Antibody variants against a STAS/SEC14 domain-containing protein

The target is a STAS/SEC14 domain-containing protein from Chloroflexota: MKSRWVTHHGVPIFIADFSHRGSNVDEIAAECQAIRQELSGRPAHSVRSVSYVEGTLANEDIIHELLELVKVTNQYIEKRAVVGVSGYRRYLLYAFSKVVGELKFNVFDTLEEALDWLASPKGA

The starting antibody Fv, with its heavy and light chains each numbered sequentially: VH: QLQLQESGPGLVKPSETLTLTCTVSGGSIDEVFIFWVWIRQPPGKGLEWIGHIIWDGYTDYNPSLKSRVTVSVDTSKNQFSLKLNSVAATDTALYYCARKLFTRDKSAIDIWGQGTLVTVSS VL: QSALTQPASVSGSPGQSITISCTGTSSDIGVYNYVSWYQQHPGKAPELMIYKVNKRPSGVSDRFSGSKSGNTASLTISGLQAEDEADYYCSSRDIDDRIVFGGGTKLTVL

Predicted structure:
């Protein structure tokens, strides 16, 4: 499992790490399964998380796995950052929002910028 | 059963703007993971992708046409449209609208309109 | 945006098998398993015959099959029939999700 907890400026943040998987759907599915287990049973809206997707293709199979994960885990998320999206992949996030009903997130260029925002007590 | 129907002029003068509309029936244009596509085919030649739009208004275009083309969507009318500026004789073609699925089950253009011939002539 | 290369024409006799090739690059066919094939009879719109390299839509004969190796996709038509005489186009997508088409292949059934 590449996904992990970090403490950033005193704040626990979950890094959902899907980075550098290319087109490997099986590795993405395995990571999704581990994340479901890690977040299951936590209080509603208690997790600050960054989804790190750099170096992973946005093919239809991978998008399906990520969408199914978001459907199950969104209930636990207080603040969500996304790193590694560009071009049409950014618009796929809005498609996720339409399917889930309401998905709030901010997009950042780097993991450090995302962690700084997630640790902020008055995030935007 | 979703159907696509192109409409617009069959004849356009050089330097004018070609405007075509595609009407979607039997389904909603406001669906996720679908690209709404314009494709053309000059007489006796192959298929050329012009551009596409998604429900949220994001567009992308063939780089060779990008300076002259605009694709738009009107979800209230269940339609999407093509504008091609400054047309020339080389823009004479059959114009198709199409639906491309972006889903795990199917990733292809699964529905084509019947096509409309546009002639650019002075 | 890269073009996909197809032979301009192929021919076969009724009952034979023929194969149409579609060669792209590592930026389209080499990266994605989303190759599709379209059949176009004269005066008609194209019709989807194969998607996702080797899948057939409902209603398409099992005489049509697809495959991919490296940067080359192939459409095979077995048991060739007169009604198979048409133009055939392959299609894929590049990394920016732009649609690319092959130049088309005219199949003649002798």
């Amino acid at each position: 499992m590449k996904s992990r907890w970090v403490t950033h400026h005193g704040v626990p943040i979950f890094i959902a790490d899907f980075s550098h998987r290319g087109s490997n759907v099986d590795e993405i599915a395995a990571e999704c399964q581990a994340i479901r287990q890690e977040l299951s049973g936590r209080p509603a809206h208690s997790v600050r998380s960054v989804s790190y997707v750099e170096g992973t293709l946005a093919n239809e199979d991978i998008i399906h796995e990520l969408l199914e994960l978001v459907k199950v885990t969104n209930q636990y998320i207080e603040k969500r950052a996304v790193v590694g999206v560009s071009g049409y992949r950014r618009y796929l996030l809005y498609a996720f929002s339409k399917v889930v009903g309401e998905l709030k997130f901010n997009v950042f260029d780097t993991l450090e910028e995302a962690l700084d925002w997630l640790a902020s007590p008055k995030g935007a | 059963q979703l159907q696509l129907q192109e409409s617009g002029p069959g004849l356009v003068k050089p330097s004018e703007t070609l405007t075509l509309t595609c009407t979607v029936s039997g389904g909603s244009i406001d669906e996720v993971f679908i690209f709404w596509v314009w494709i053309r085919q000059p007489p006796g030649k192959g298929l050329e992708w012009i551009g596409h739009i998604i429900w949220d208004g994001y567009t992308d275009y063939n780089p060779s046409l990008k300076s002259r083309v605009t694709v738009s969507v009107d979800t209230s009318k269940n339609q999407f449209s093509l504008k091609l500026n400054s047309v020339a004789a080389t823009d004479t073609a059959l114009y198709y609208c199409a639906r491309k699925l972006f889903t795990r089950d199917k990733s292809a253009i699964d529905i084509w309109g019947q096509g409309t011939l546009v002639t650019v002539s002075s | 945006q890269s073009a996909l290369t197809q032979p301009a024409s192929v021919s076969g006799s009724p009952g034979q098998s023929i194969t149409i090739s579609c060669t792209g690059t590592s930026s389209d066919i080499g990266v994605y398993n989303y190759v599709s094939w379209y059949q176009q009879h004269p005066g008609k719109a194209p019709e989807l015959m194969i998607y996702k390299v080797n899948k057939r839509p409902s209603g398409v004969s099992d005489r049509f099959s697809g495959s991919k190796s490296g940067n080359t996709a192939s459409l095979t038509i077995s048991g060739l029939q007169a009604e198979d005489e048409a133009d055939y186009y392959c299609s894929s997508r590049d990394i920016d999700d732009r649609i690319v088409f092959g130049g088309g292949t005219k199949l003649t059934v002798l």

All structures and effects on binding described here come from computation, not from experiment.

Variant 1. Heavy T103E with light R93L moves predicted binding downward from the start, which remains the working design. Light Arg93 forms a salt bridge with target Glu60, a residue that heavy Thr103 only grazes. The variant has no reliable modelled structure, but removing a positive charge and adding a negative one near this glutamate are both plausible costs.

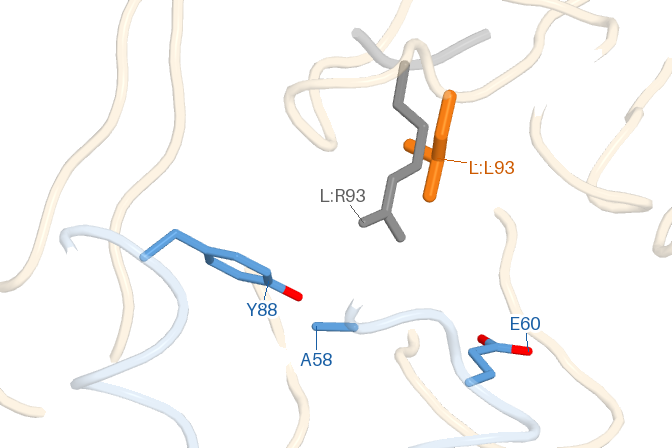
Light R93L with target Ala58, Glu60 and Tyr88, the old side chain in gray, the new one in orange and the target residues in blue. Dashes in these pictures mark polar contacts in a single prediction; some don't hold up in repeat predictions, and the text doesn't count them.

Variant 2. Compared with the working design, heavy R104L is predicted to bind worse and is set aside. The arginine, in CDR-H3, lies against target Asp61 and His64, hydrogen-bonds to that histidine and forms a salt bridge with target Glu65. The leucine's placement is uncertain, but its inability to pair with Glu65 may explain the decline.

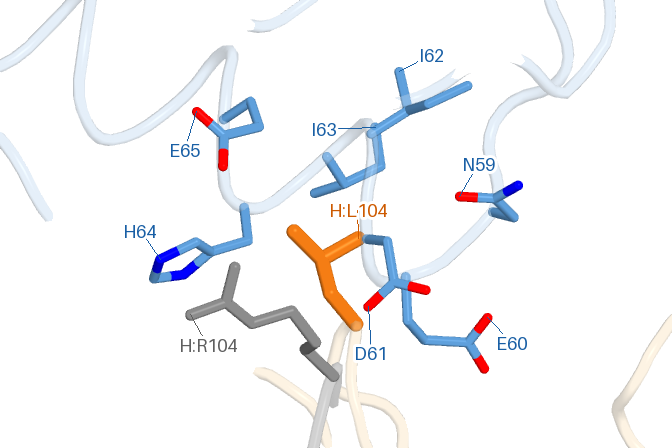
Heavy R104L overlaid on the working design's pose, with target residues Asn59 through Glu65.

Variant 3. Light R93P is classed as affinity-reducing in the prediction and is dropped. Proline cannot replace the arginine's salt bridge to target Glu60, and it also restricts the backbone of CDR-L3. With no dependable pose, the effects of charge and loop shape cannot be separated.

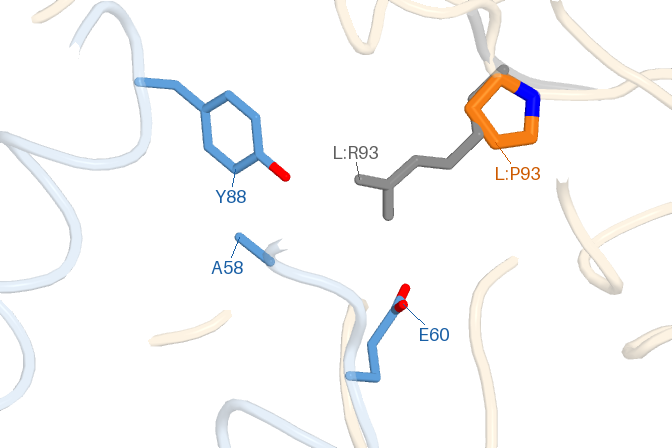
Light R93P overlaid on the working design's pose, with target Ala58, Glu60 and Tyr88.

Variant 4. With heavy W55F and heavy F102D, predicted binding worsens sharply, and neither is kept. Heavy Trp55 rests against target Lys98, and heavy Phe102 against target Glu60 and Leu92. The new contacts are unresolved. An aspartate beside Glu60 would be expected to repel it, although the smaller ring at heavy position 55 may also contribute.

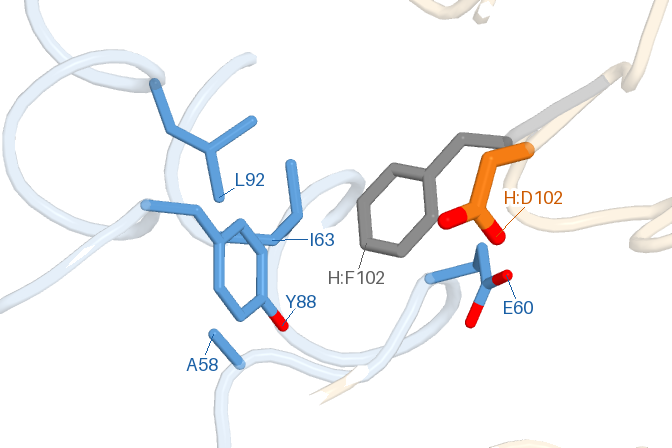
Heavy F102D overlaid on the working design's pose, with target Glu60, Ile63 and Leu92.

Variant 5. The predicted effect of heavy F33Y with light Y34V is unfavorable, so the working design stands. Heavy Phe33 sits among target Ile63, Leu67, Ala95 and Phe96, while light Tyr34 touches target Asn59 and hydrogen-bonds to the side chain and backbone of target Glu60. The variant cannot be placed with confidence. Burying a hydroxyl in a nonpolar patch could be costly, as could exchanging a hydrogen-bonding tyrosine for valine.

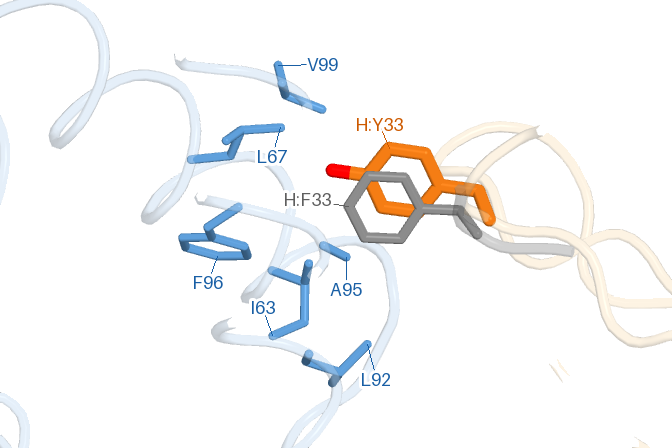
Heavy F33Y overlaid on the working design's pose, with target Ile63, Leu67, Ala95 and Phe96.

Variant 6. Heavy D56P moves predicted binding steeply upward and enters the working design. The aspartate, in CDR-H2, only brushes target Tyr91, whereas the proline lies against target Tyr94. Heavy Ile54 gains contact with target Tyr88, and target Ile63 now meets heavy Phe102 instead of heavy Phe33. Removing a charge from beside these tyrosines may let the loop settle against the target helix.

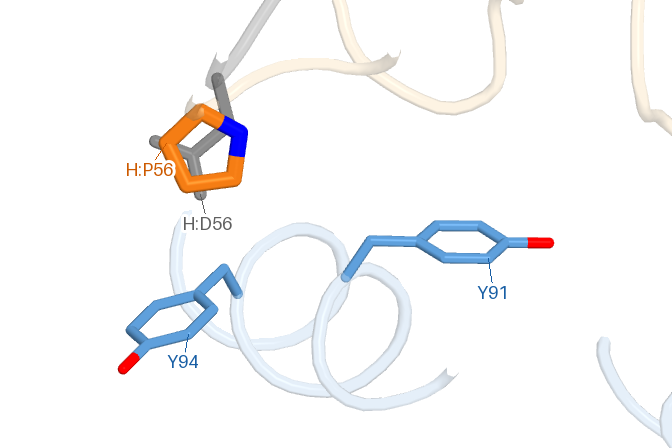
Heavy D56P with target Tyr91 and Tyr94.

Variant 7. Against the new working design, heavy I54W with heavy Y58W is predicted to bind worse, and both are dropped. Heavy position 54 trades target Tyr88 and Tyr91 for Leu92. Heavy position 58 keeps target Tyr88 and Tyr91 but loses Gly87, Arg90 and Tyr94. Heavy Trp55 also leaves target Tyr94, and heavy Phe102 leaves target Ile63. The added tryptophans may be too bulky to fit together, and a salt bridge gained between heavy Arg104 and target Glu65 does not compensate.

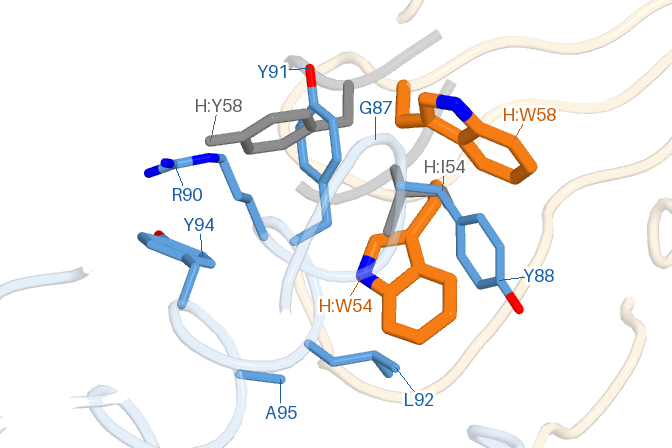
Heavy I54W and Y58W with target Gly87, Tyr88, Arg90, Tyr91, Leu92 and Tyr94.

Variant 8. Heavy I54Y is computed to be affinity-reducing and is not kept. Isoleucine touches target Tyr88 and Tyr91, whereas tyrosine touches Tyr91 and Leu92, and heavy Phe102 gains target Asn59. These contacts do not clearly explain the decline. The hydroxyl may be poorly accommodated, or the ring may fit awkwardly in this version of the loop.

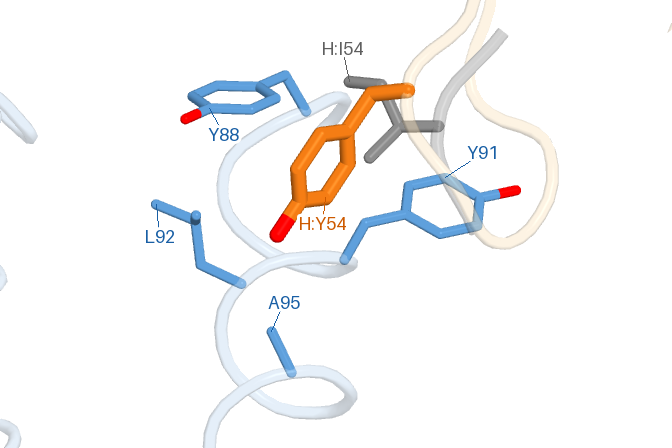
Heavy I54Y with target Tyr88, Tyr91, Leu92 and Ala95.

Variant 9. With heavy F102W and light R93H, modelled binding worsens greatly, leaving the working design unchanged. Heavy Phe102 lies against target Glu60 and Ile63, and light Arg93 pairs with the same glutamate. No trustworthy pose emerges. Histidine, shorter and mostly neutral, is probably a poor substitute in the salt bridge, and tryptophan may crowd the site.

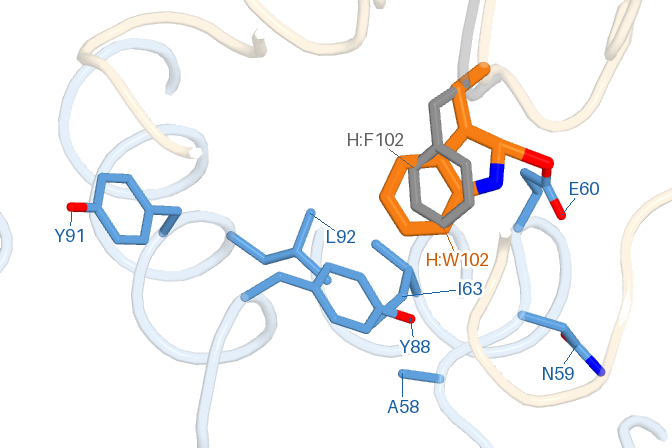
Heavy F102W with target Asn59, Glu60, Ile63 and Leu92.

Variant 10. The predicted effect of heavy V32M with light Y34H is strongly unfavorable, and the pair is discarded. Heavy Val32 fits against target Ala95 and Lys98, while light Tyr34 contacts target Asn59 and Glu60 and hydrogen-bonds to the latter's backbone. The new geometry is uncertain: methionine may be too long for its space, or histidine too short to preserve that bond.

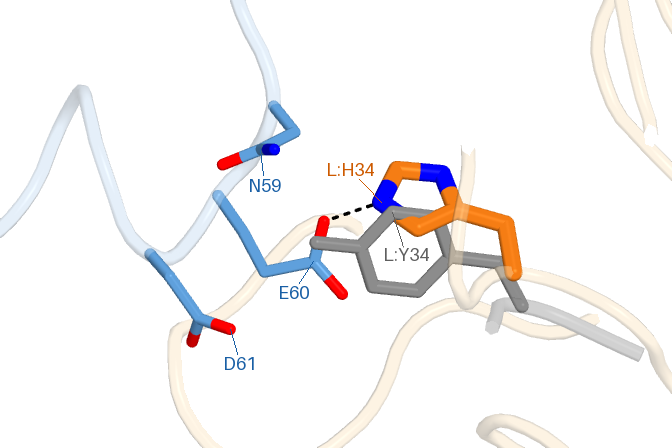
Light Y34H with target Asn59, Glu60 and Asp61.

Variant 11. Heavy F102H with light K52N sends predicted binding steeply downward, so neither is carried forward. Heavy Phe102 offers a nonpolar face to target Glu60 and Ile63, and light Lys52 forms a salt bridge with target Asp61. The model gives no reliable arrangement for the variant. Asparagine lacks the lysine's charge, and histidine may weaken packing without supplying a dependable positive charge in return.

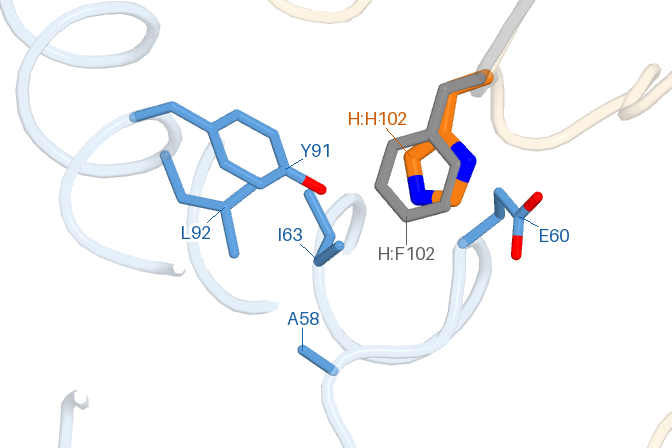
Heavy F102H overlaid on the working design's pose, with target Glu60, Ile63 and Leu92.

Variant 12. Relative to the working design, heavy S107Q is predicted to bind far worse and is rejected. The serine sits against target Glu60 and hydrogen-bonds to it. Glutamine can also donate hydrogen bonds, so its greater length is the likelier problem, though there is no firm pose to confirm this.

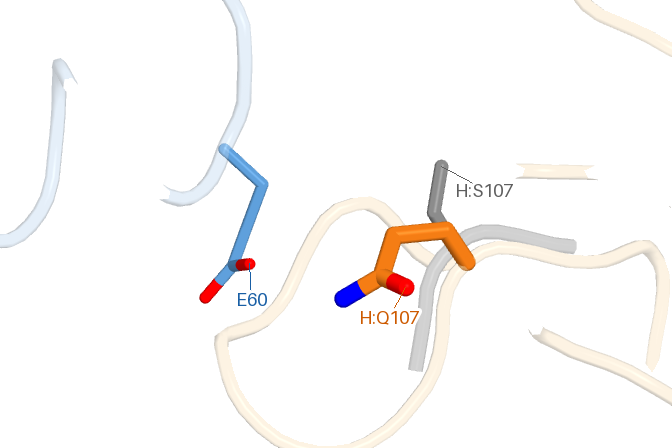
Heavy S107Q with target Glu60.

Variant 13. Heavy I54F with heavy P56G is classed as affinity-enhancing in the prediction, and both join the working design. Where heavy Ile54 touches target Tyr88 and Tyr91, phenylalanine covers Tyr91, Leu92 and Ala95. Glycine gives up the proline's contact with target Tyr94 and scarcely reaches Tyr91. In CDR-H1, heavy Val32 and Phe33 gain target Val99, and Phe33 exchanges target Leu67 for Ile63, while heavy Asp30 loses its salt bridge and backbone hydrogen bond to target Lys98. A more flexible loop may help a nonpolar ring seat on the helix, but neither mutation is tested alone.

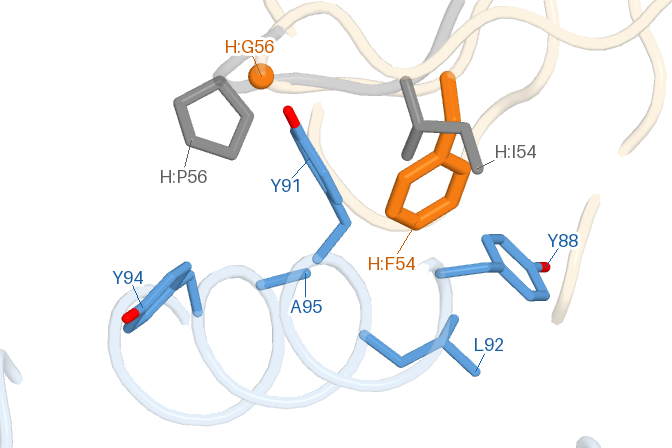
Heavy I54F and P56G with target Tyr88, Tyr91, Leu92, Tyr94 and Ala95.

Variant 14. With heavy S107R and light Y32F, predicted binding worsens markedly, and the working design stays. Heavy Ser107 hydrogen-bonds to target Glu60, and light Tyr32 leans on target Leu57. The replacements cannot be positioned reliably. Together with variant 12, this suggests that heavy position 107 has little room even for a complementary charge, although losing the light-chain hydroxyl may matter too.

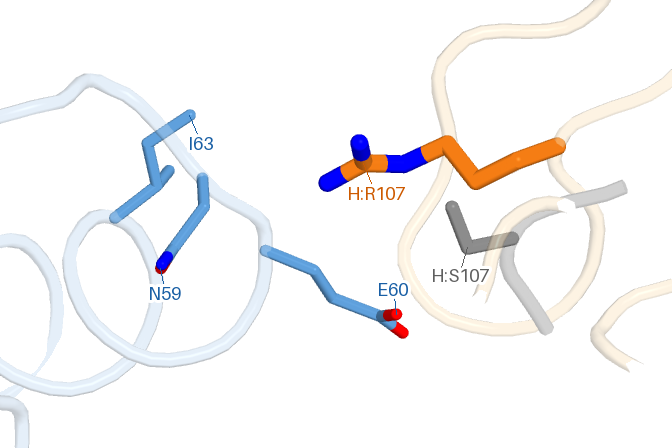
Heavy S107R with target Asn59, Glu60 and Ile63.

Variant 15. The predicted effect of heavy F102K with heavy T103N is favorable, and both are carried forward. Heavy Phe102 touches target Asn59, Glu60, Ile63 and Leu92. Lysine retains the packing with Glu60 and Leu92, adding a salt bridge to Glu60 and a hydrogen bond to the backbone of target Ala58. Heavy position 103 only skims target Glu60 before and after. Heavy Phe54 gains target Tyr88, heavy Tyr58 gains target Gly87, and light Tyr34 trades hydrogen bonds with target Asn59 and Asp61 for bonding to the Glu60 backbone. Lysine's nonpolar stem and charged tip appear to suit this site, but its contribution is not isolated from the asparagine's.

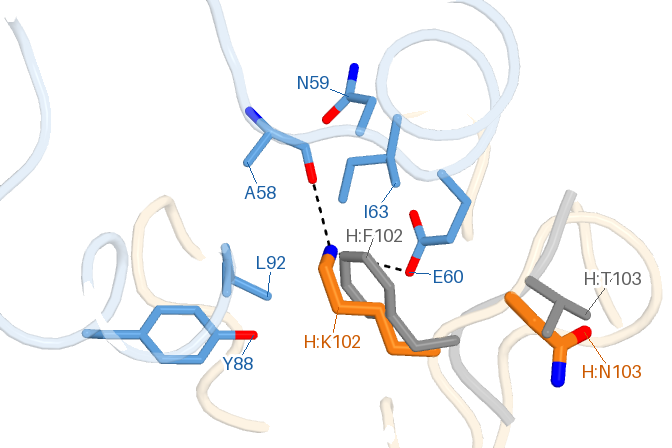
Heavy F102K and T103N with target Ala58, Asn59, Glu60, Ile63 and Leu92.

Variant 16. Heavy R104L, made in the present working design, leaves predicted binding about level and is not adopted. Leucine preserves the arginine's packing against target Asp61 and His64 but loses the hydrogen bond to His64, and light Lys52 loses its salt bridge to Asp61. Unlike in variant 2, the arginine here has no salt bridge with target Glu65 to give up, which may be why the same mutation fares differently.

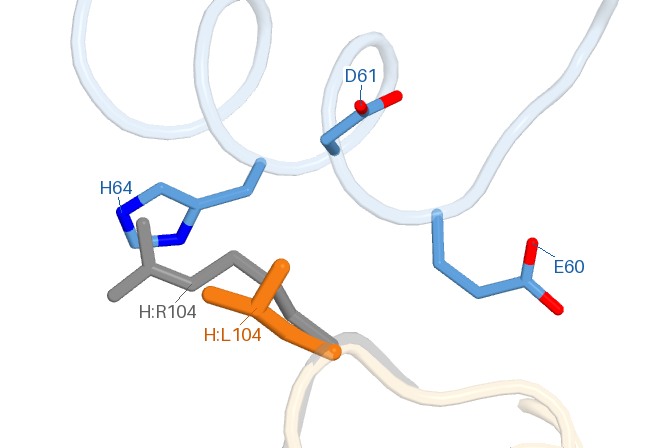
Heavy R104L with target Glu60, Asp61 and His64.

Variant 17. Compared with the working design, heavy F33I is predicted to bind far worse and is dropped. Phenylalanine spans target Ile63, Leu92, Ala95, Phe96 and Val99, whereas isoleucine reaches only Ala95 and Phe96. Neighboring heavy Val32 loses target Ala95 and Lys98, and heavy Arg104 switches from packing against target Asp61 to a salt bridge with it. The ring seems to bridge the target's helices in a way that the smaller, branched side chain cannot.

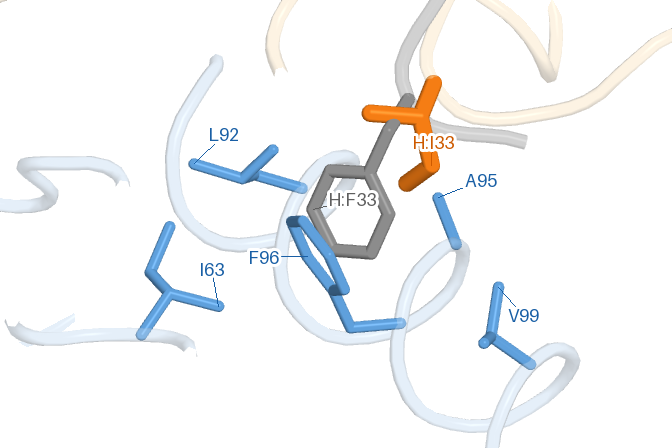
Heavy F33I with target Ile63, Leu92, Ala95, Phe96 and Val99.

The best design overall is variant 15, which has a confidently modelled interface and is predicted to bind far better than the start. It carries heavy I54F, D56G, F102K and T103N, with the light chain unchanged.

Its sequence is: VH: QLQLQESGPGLVKPSETLTLTCTVSGGSIDEVFIFWVWIRQPPGKGLEWIGHIFWGGYTDYNPSLKSRVTVSVDTSKNQFSLKLNSVAATDTALYYCARKLKNRDKSAIDIWGQGTLVTVSS VL: QSALTQPASVSGSPGQSITISCTGTSSDIGVYNYVSWYQQHPGKAPELMIYKVNKRPSGVSDRFSGSKSGNTASLTISGLQAEDEADYYCSSRDIDDRIVFGGGTKLTVL

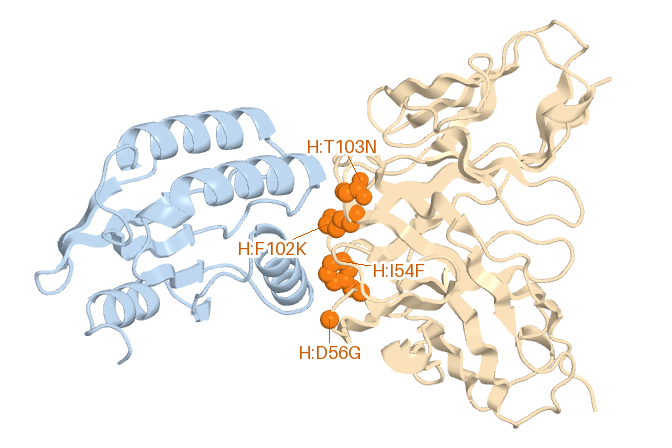
The whole final complex, with the target in pale blue, the binder in pale orange and the side chains that differ from the start as orange spheres.

The predictions favor a binder that covers the target's nonpolar helical surface, formed by Ile63 and the stretch from Tyr88 to Val99. Heavy position 33 does best with phenylalanine, supported by heavy Val32, Phe35, Trp55 and Tyr58. Phenylalanine at heavy position 54 is favored together with glycine at 56, a position where proline also outperforms aspartate.

They also favor positive charges and hydrogen-bond donors around target Glu60, supplied by heavy Lys102, light Arg93, light Tyr34 and the small heavy Ser107. Nearby, light Lys52 pairs with target Asp61, and heavy position 104 packs against target Asp61 and His64, a role that arginine and leucine fill about equally well in the final design.

On these predictions, the changes to avoid are isoleucine at heavy position 33, tyrosine at heavy 54 beside a proline, long side chains at heavy 107 and replacement of light Arg93. Acidic residues near target Glu60, extra tryptophans in CDR-H2 and replacement of light Tyr34 also look unfavorable, though that evidence comes only from paired mutations.